Q: The target is a phage tail assembly chaperone protein (E, or 41 or 14) from Pseudomonadota, with this sequence: MADEAETTSNPKIRTVPLDTPIIRGETKIESIQLRKPGGGELRGISLVQLGQLQADALHTLIPRISIPPLTKPEAMALEADDLLACGIEIGDFLLQNRRRTAAPEQ

The binder is a nanobody, numbered sequentially along its chain, and it starts as: QVQLQESGGGLVQAGDSLRLSCAASGRTDSIRAMGWFRQAPGKEREFVAASSLITMYGDSVKGRFTISRNNAKNTVYLQMNSLKPEDTAVYYCVASRRASAPLRRREELFDYWGQGTQVTVSS

Backbone model:
Amino acid sequence: MADEAETTSNPKIRTVPLDTPIIRGETKIESIQLRKPGGGELRGISLVQLGQLQADALHTLIPRISIPPLTKPEAMALEADDLLACGIEIGDFLLQNRRRTAAPEQ
Amino acid sequence: QVQLQESGGGLVQAGDSLRLSCAASGRTDSIRAMGWFRQAPGKEREFVAASSLITMYGDSVKGRFTISRNNAKNTVYLQMNSLKPEDTAVYYCVASRRASAPLRRREELFDYWGQGTQVTVSS
């Protein structure tokens, strides 16, 4: 099934639907995928600021890891809710090695 | 390939408490968020609560319901306190491959659904 393939095809990719699509001429990007960042892709980014979901850190990282690749201006134009959704997926990647035992606590 | 099994539903009186459980099995390593929706007769499905890196509650249940997880058992719980007749619904356990799903609260972002458990609150 298509859902099965998406579930198991690449755990290093997260899909983020955009509530405010990115417009490129006649093309409308309604979702993006984010790859798990490698260490080199985090170069020049404060991990503290990224863990705090600071916009500057996210705007720098997203162009490096998005599919399709966003430009810096496009990343900076993401509406706050879409940017936060991206940040949550990125934060989840950063905790991946502890994922099995790091379920959210209440 | 994720199966969700709810338990703990039933008939209670207004003011009572009830605890729902949901156990996930199958490809559980794909799950990034778990939570609950509910559907009362004749109404649309309503977001109740979900948890990932963040925890979100529906406005009508905030302060009365608490979502929690048992990390070792792939199990999520919904503690429902101060129940009202308006809480009567089928409660569905849900799970998502997206950690951001609780932020959005929309049912299409939850990839896996249980069969539901009936909660009935009499006055």

Where do they meet?

A: The site combines a helical stretch of the target, from Asp81 to Arg99, with the strand from Arg14 to Pro17 and the loop holding Asp19. It offers hydrophobic side chains, such as Leu84 and Ile88, among several acidic ones. All structures and binding effects here are predicted, and none is measured.

Q: The starting nanobody is the first working design. Its Tyr57, in CDR2, has no lasting target contact, while Leu103, in CDR3, rests against the target's Leu84, Ala85 and Ile88. Suppose Y57R/L103V were introduced. What would happen to binding?

A: It would probably weaken. Arg57 also stays clear, Val103 reaches only Leu84, and the binder's Arg32 loses touch with the target's Arg99. Valine may be too short to cover the hydrophobic patch, though either substitution could contribute.

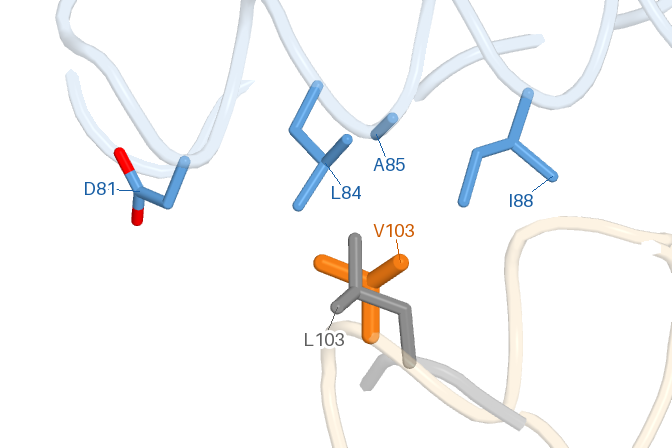
L103V near the target's Leu84, Ala85 and Ile88, with the old side chain gray, the new one orange and target residues blue. These views use one predicted model apiece and draw its polar contacts as dashes; the description keeps to bonds found in a majority of the models.

Q: Arg104, in CDR3, forms salt bridges with the target's Asp19 and Asp82 and a hydrogen bond to the Pro17 backbone. Is Y57L/R104G harmful or helpful?

A: Harmful, by prediction. Neither new residue holds the target, and the binder sits differently. Removing a positive side chain from between the aspartates is the likeliest cause.

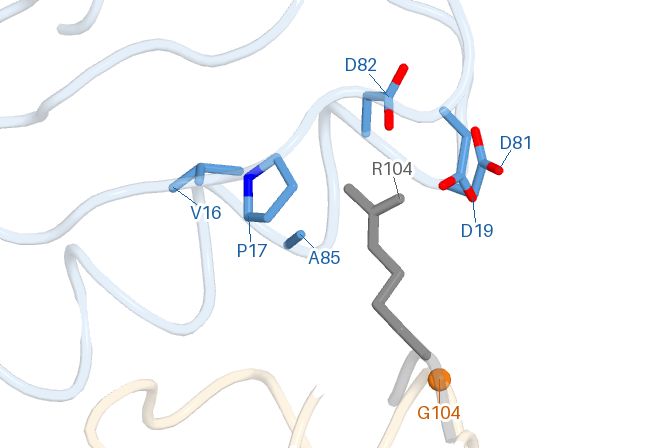
R104G with the target's Pro17, Asp19 and Asp82.

Q: In CDR3, Arg97 grazes the target's Glu6, Thr7 and Arg14, and Tyr112 has no persistent contact. Claim: R97Y/Y112W binds better than the working design. Agree or disagree?

A: Disagree; it is predicted to be about equal. Tyr97 lies against Thr8 and Arg14 and hydrogen-bonds to Thr15, while Trp112 stays clear. The binder's Arg98 loses its hydrogen bond to the Thr15 backbone, so the changes may cancel.

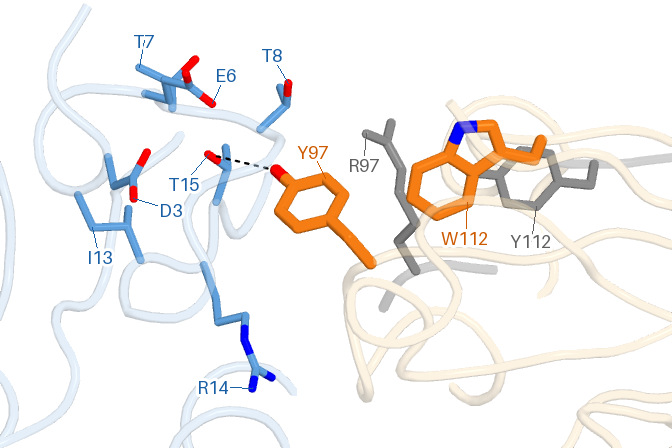
R97Y/Y112W with the target's Thr8, Arg14 and Thr15.

Q: Gly58, in CDR2, is off the interface. Ser100, in CDR3, contacts the target's Ala85, Ile88 and Glu89, hydrogen-bonding to Glu89 through backbone and side chain. Predict the consequence of G58A/S100H for target engagement.

A: Probably stronger engagement, and this becomes the working design. His100 keeps those interactions and also reaches the target's Val16, while the binder's Leu53 gains contact with Ile88. The ring plausibly fills space between helix and strand while still hydrogen-bonding. Ala58 touches no target residue, but an indirect contribution is possible.

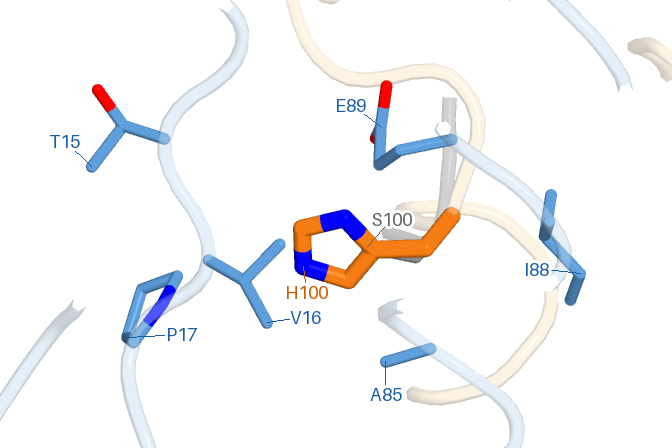
S100H among the target's Val16, Ala85, Ile88 and Glu89.

Q: Arg97 now leans on the target's Glu6, and His100 spans Val16 and the helix. Gain, loss or no change from R97E/H100S?

A: A predicted loss. Ser100 keeps the Glu89 hydrogen bonds but gives up Val16, Glu97 only brushes Arg14, and the binder moves. The smaller side chain at 100 and the added negative charge near an acidic target could both matter.

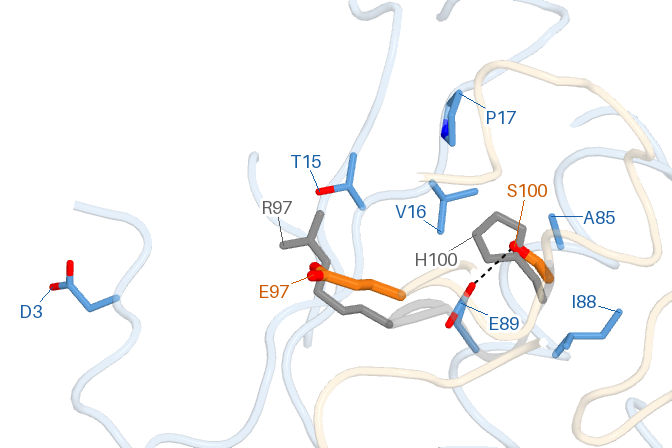
R97E/H100S with the target's Asp3, Val16 and Glu89.

Q: His100 and Leu103 both contact the target's Ala85 and Ile88. Does H100W/L103M leave affinity intact?

A: No, predicted affinity drops sharply. No reliable placement of the binder emerges, so its contacts cannot be read. Tryptophan may be too bulky here, but methionine's part is unknown.

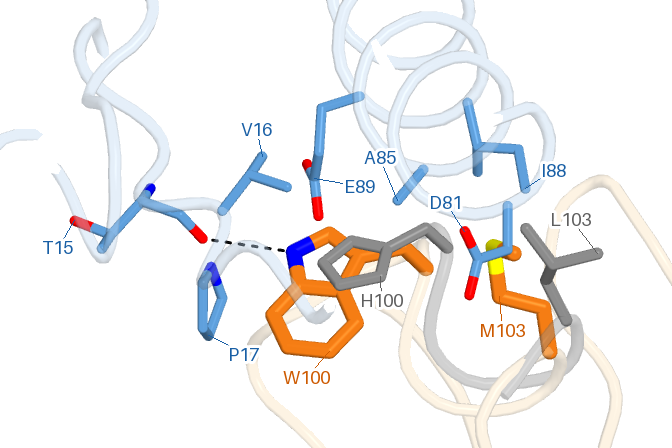
H100W/L103M with the target's Val16, Ala85, Ile88 and Glu89.

Q: Arg27, in CDR1, skims the target's Glu105, and Arg98, in CDR3, lightly touches Thr15, Pro17 and Glu89. What would R27F/R98E do to binding?

A: It would probably weaken it. Phe27 finds no partner, and Glu98 lies close to the target's Glu89. The binder resettles, with its Arg97 hydrogen-bonding to Thr8. Repulsion between the glutamates is a reasonable explanation.

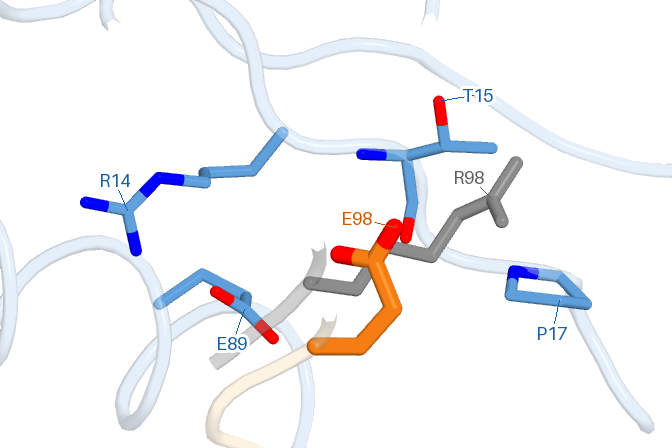
R98E near the target's Thr15, Pro17 and Glu89.

Q: Leu53, in CDR2, rests on the target's Ile88 and Gly91, and His100 reaches Val16. Is L53P/H100S harmful or helpful?

A: It is predicted to be very harmful. Pro53 only grazes Asp92, Ser100 misses Val16, and the binder's position changes. Hydrophobic contact is lost in both loops, and proline may also distort CDR2.

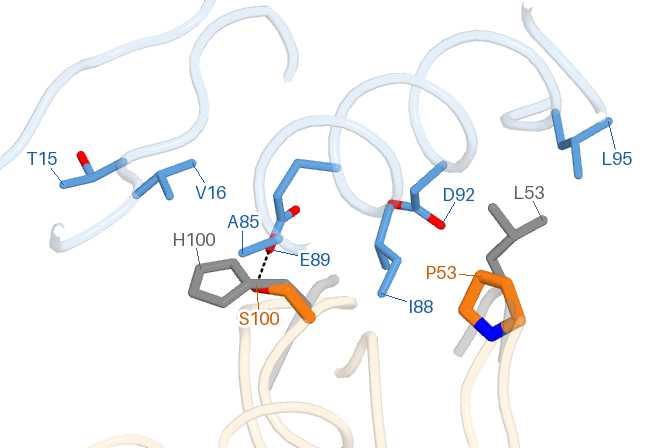
L53P/H100S with the target's Val16, Ile88 and Asp92.

Q: Ile54, in CDR2, contacts the target's Ile88, as does His100. Claim: I54L/H100R is the better binder. Agree or disagree?

A: Disagree; it is predicted to bind far worse, with no dependable bound arrangement. Arginine might seem suited to the target's Glu89, but its long, charged side chain may fit poorly by Val16 and Ile88. Leucine's different branching could also matter.

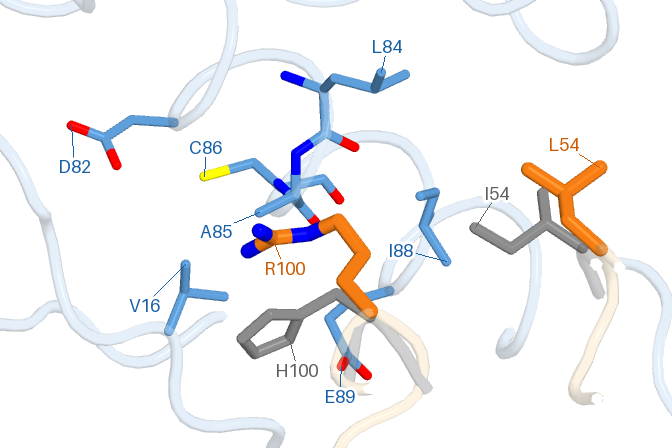
I54L/H100R laid onto the earlier design's pose, with the target's Val16, Ile88 and Glu89.

Q: Leu103 covers the target's Leu84, Ala85 and Ile88, and Arg106, in CDR3, forms a salt bridge with Asp19. What follows for engagement from L103H/R106K?

A: Probably no change. The binder adjusts its position, but His103 covers the same patch and hydrogen-bonds to the Asp81 backbone, and Lys106 keeps the salt bridge. Reaching across this patch may matter more than being strictly hydrophobic.

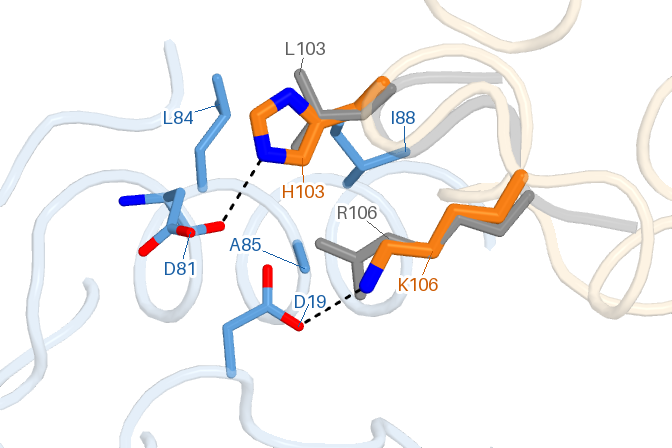
L103H/R106K with the target's Asp19, Asp81, Leu84, Ala85 and Ile88.

Q: Arg27 has its faint contact with the target's Glu105, and Arg106 pairs with Asp19. Gain, loss or no change from R27I/R106K?

A: No change is expected, so the working design stays. Ile27 makes no lasting contact, and Lys106 again pairs with Asp19. Either positive side chain seems to serve at 106, and Arg27 appears dispensable.

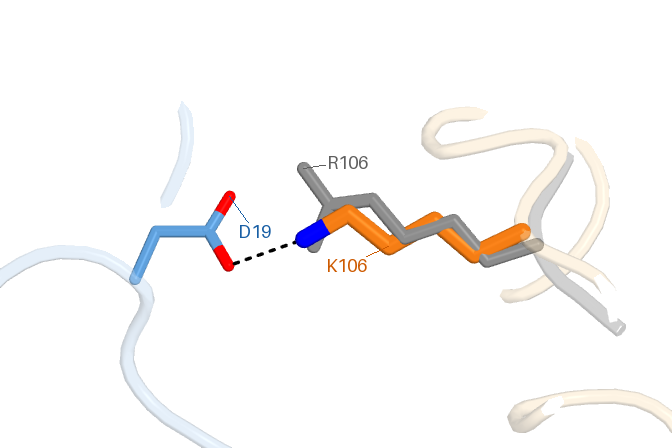
R106K beside the target's Asp19.

Q: Arg97 lies against the target's Glu6, and Arg98 brushes Thr15, Pro17 and Glu89. Does R97L/R98T leave affinity intact?

A: Predicted affinity actually increases, and both substitutions are carried forward. Leu97 only skims Ser9 and Arg14, and Thr98 skims Thr15 and Glu89. These faint contacts do not explain the gain.

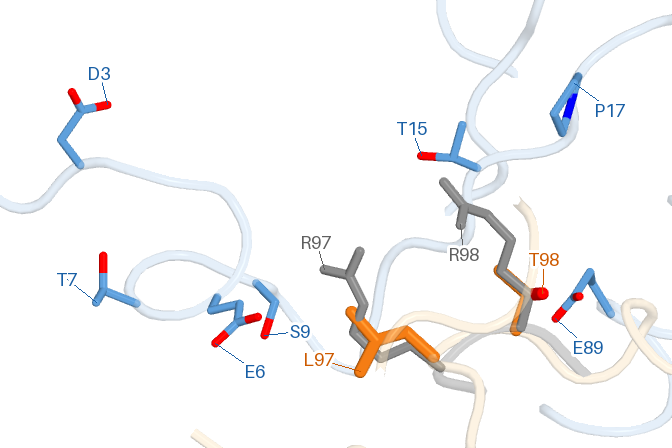
R97L/R98T with the target's Glu6, Ser9, Thr15 and Glu89.

Q: The binder's Ala99, in CDR3, sits against the target's Asp92 and makes a backbone hydrogen bond to Glu89. Arg104 holds Pro17, Asp19 and Asp82. Suppose A99N/R104W were introduced?

A: Binding would probably weaken greatly, and no trustworthy complex is predicted. Tryptophan cannot form arginine's salt bridges, and asparagine may crowd the helix. Either could be responsible.

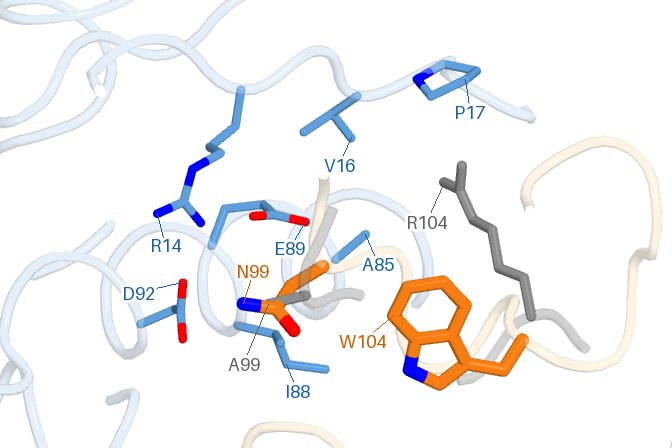
A99N/R104W laid onto the earlier design's pose, with the target's Pro17, Glu89 and Asp92.

Q: Ala99 and His100 both hydrogen-bond to the target's Glu89 through their backbones. Is A99P/H100T harmful or helpful?

A: Severely harmful, by prediction, leaving the binder's placement uncertain. Proline has no backbone NH to donate to Glu89, and threonine lacks histidine's reach, so both plausibly disturb this part of CDR3.

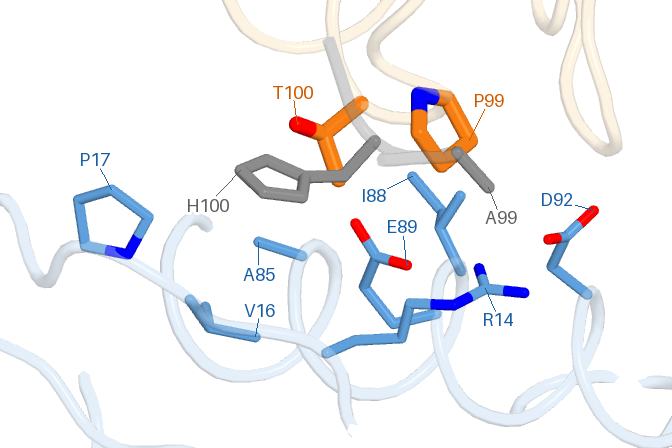
A99P/H100T with the target's Val16, Glu89 and Asp92.

Q: Ala58 is away from the target, while His100 contacts Val16, Ala85, Ile88 and Glu89. Claim: restoring the original residues with A58G/H100S improves binding. Agree or disagree?

A: Disagree; predicted binding is far worse. Ser100 still hydrogen-bonds to Glu89, but no longer nestles against it or Val16, and Gly58 makes no contact. This supports the value of the Ala58 and His100 pair without separating them, although only position 100 visibly changes the interface.

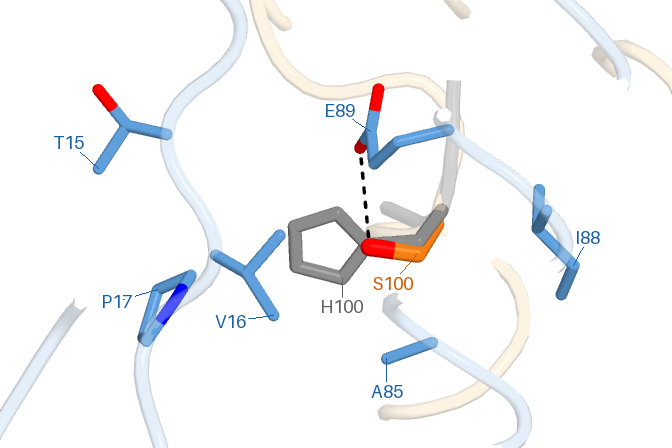
H100S with the target's Val16, Ala85, Ile88 and Glu89.

Q: Ser30, in CDR1, has no regular target contact, and Leu109, in CDR3, just grazes the target's Pro17. Predict the consequence of S30G/L109G.

A: Probably stronger engagement, and the mutant becomes the working design. Neither glycine holds the target, and the binder's Arg104 even loses its salt bridge to Asp19, keeping Asp82. The contacts do not account for the improvement; glycine may let the loops settle more comfortably.

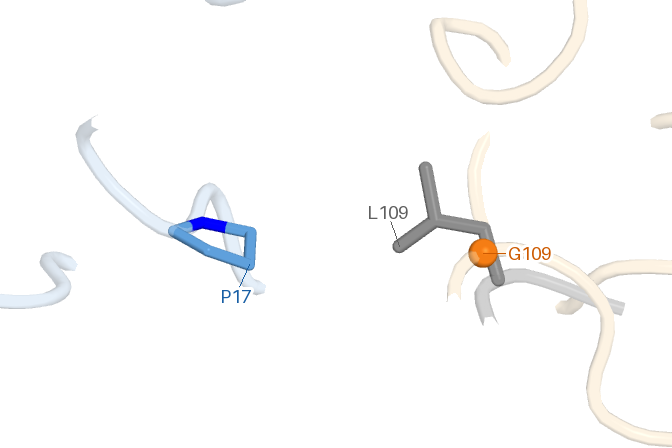
L109G near the target's Pro17.

Q: Which design is best overall?

A: This one, with S30G/G58A/R97L/R98T/S100H/L109G, is predicted to bind far better than the start, and its modelled interface is confident. Its sequence is: QVQLQESGGGLVQAGDSLRLSCAASGRTDGIRAMGWFRQAPGKEREFVAASSLITMYADSVKGRFTISRNNAKNTVYLQMNSLKPEDTAVYYCVASLTAHAPLRRREEGFDYWGQGTQVTVSS

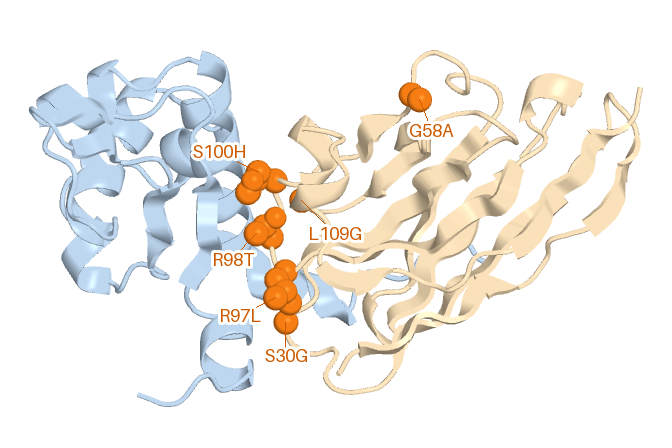
The whole final complex, with the target pale blue, the binder pale orange and side chains that differ from the start as orange spheres.

Q: What does this target want from a binder?

A: The predictions favor a CDR3 fitted closely to the helix, with the binder's Ala99 and His100 hydrogen-bonding to the target's Glu89 and the histidine reaching Val16. Position 103 suits leucine, or histidine, spanning Leu84, Ala85 and Ile88. Positive side chains meet the target's aspartates: Arg32 at Asp92, Arg104 at Asp82, and arginine or lysine at 106 by Asp19. In CDR2, the favored designs keep Leu53 and Ile54 against the helix. At the margins they carry Ala58, uncharged residues at 97 and 98, and glycines at 30 and 109, for reasons the contacts leave unclear.

The predictions disfavor mutants with glutamate at 97 or 98, proline at 53 or 99, asparagine at 99, valine or methionine at 103, or no arginine at 104. They also disfavor those that exchange His100 for something smaller or much larger. Because substitutions come in pairs, each warning about a single position remains an inference.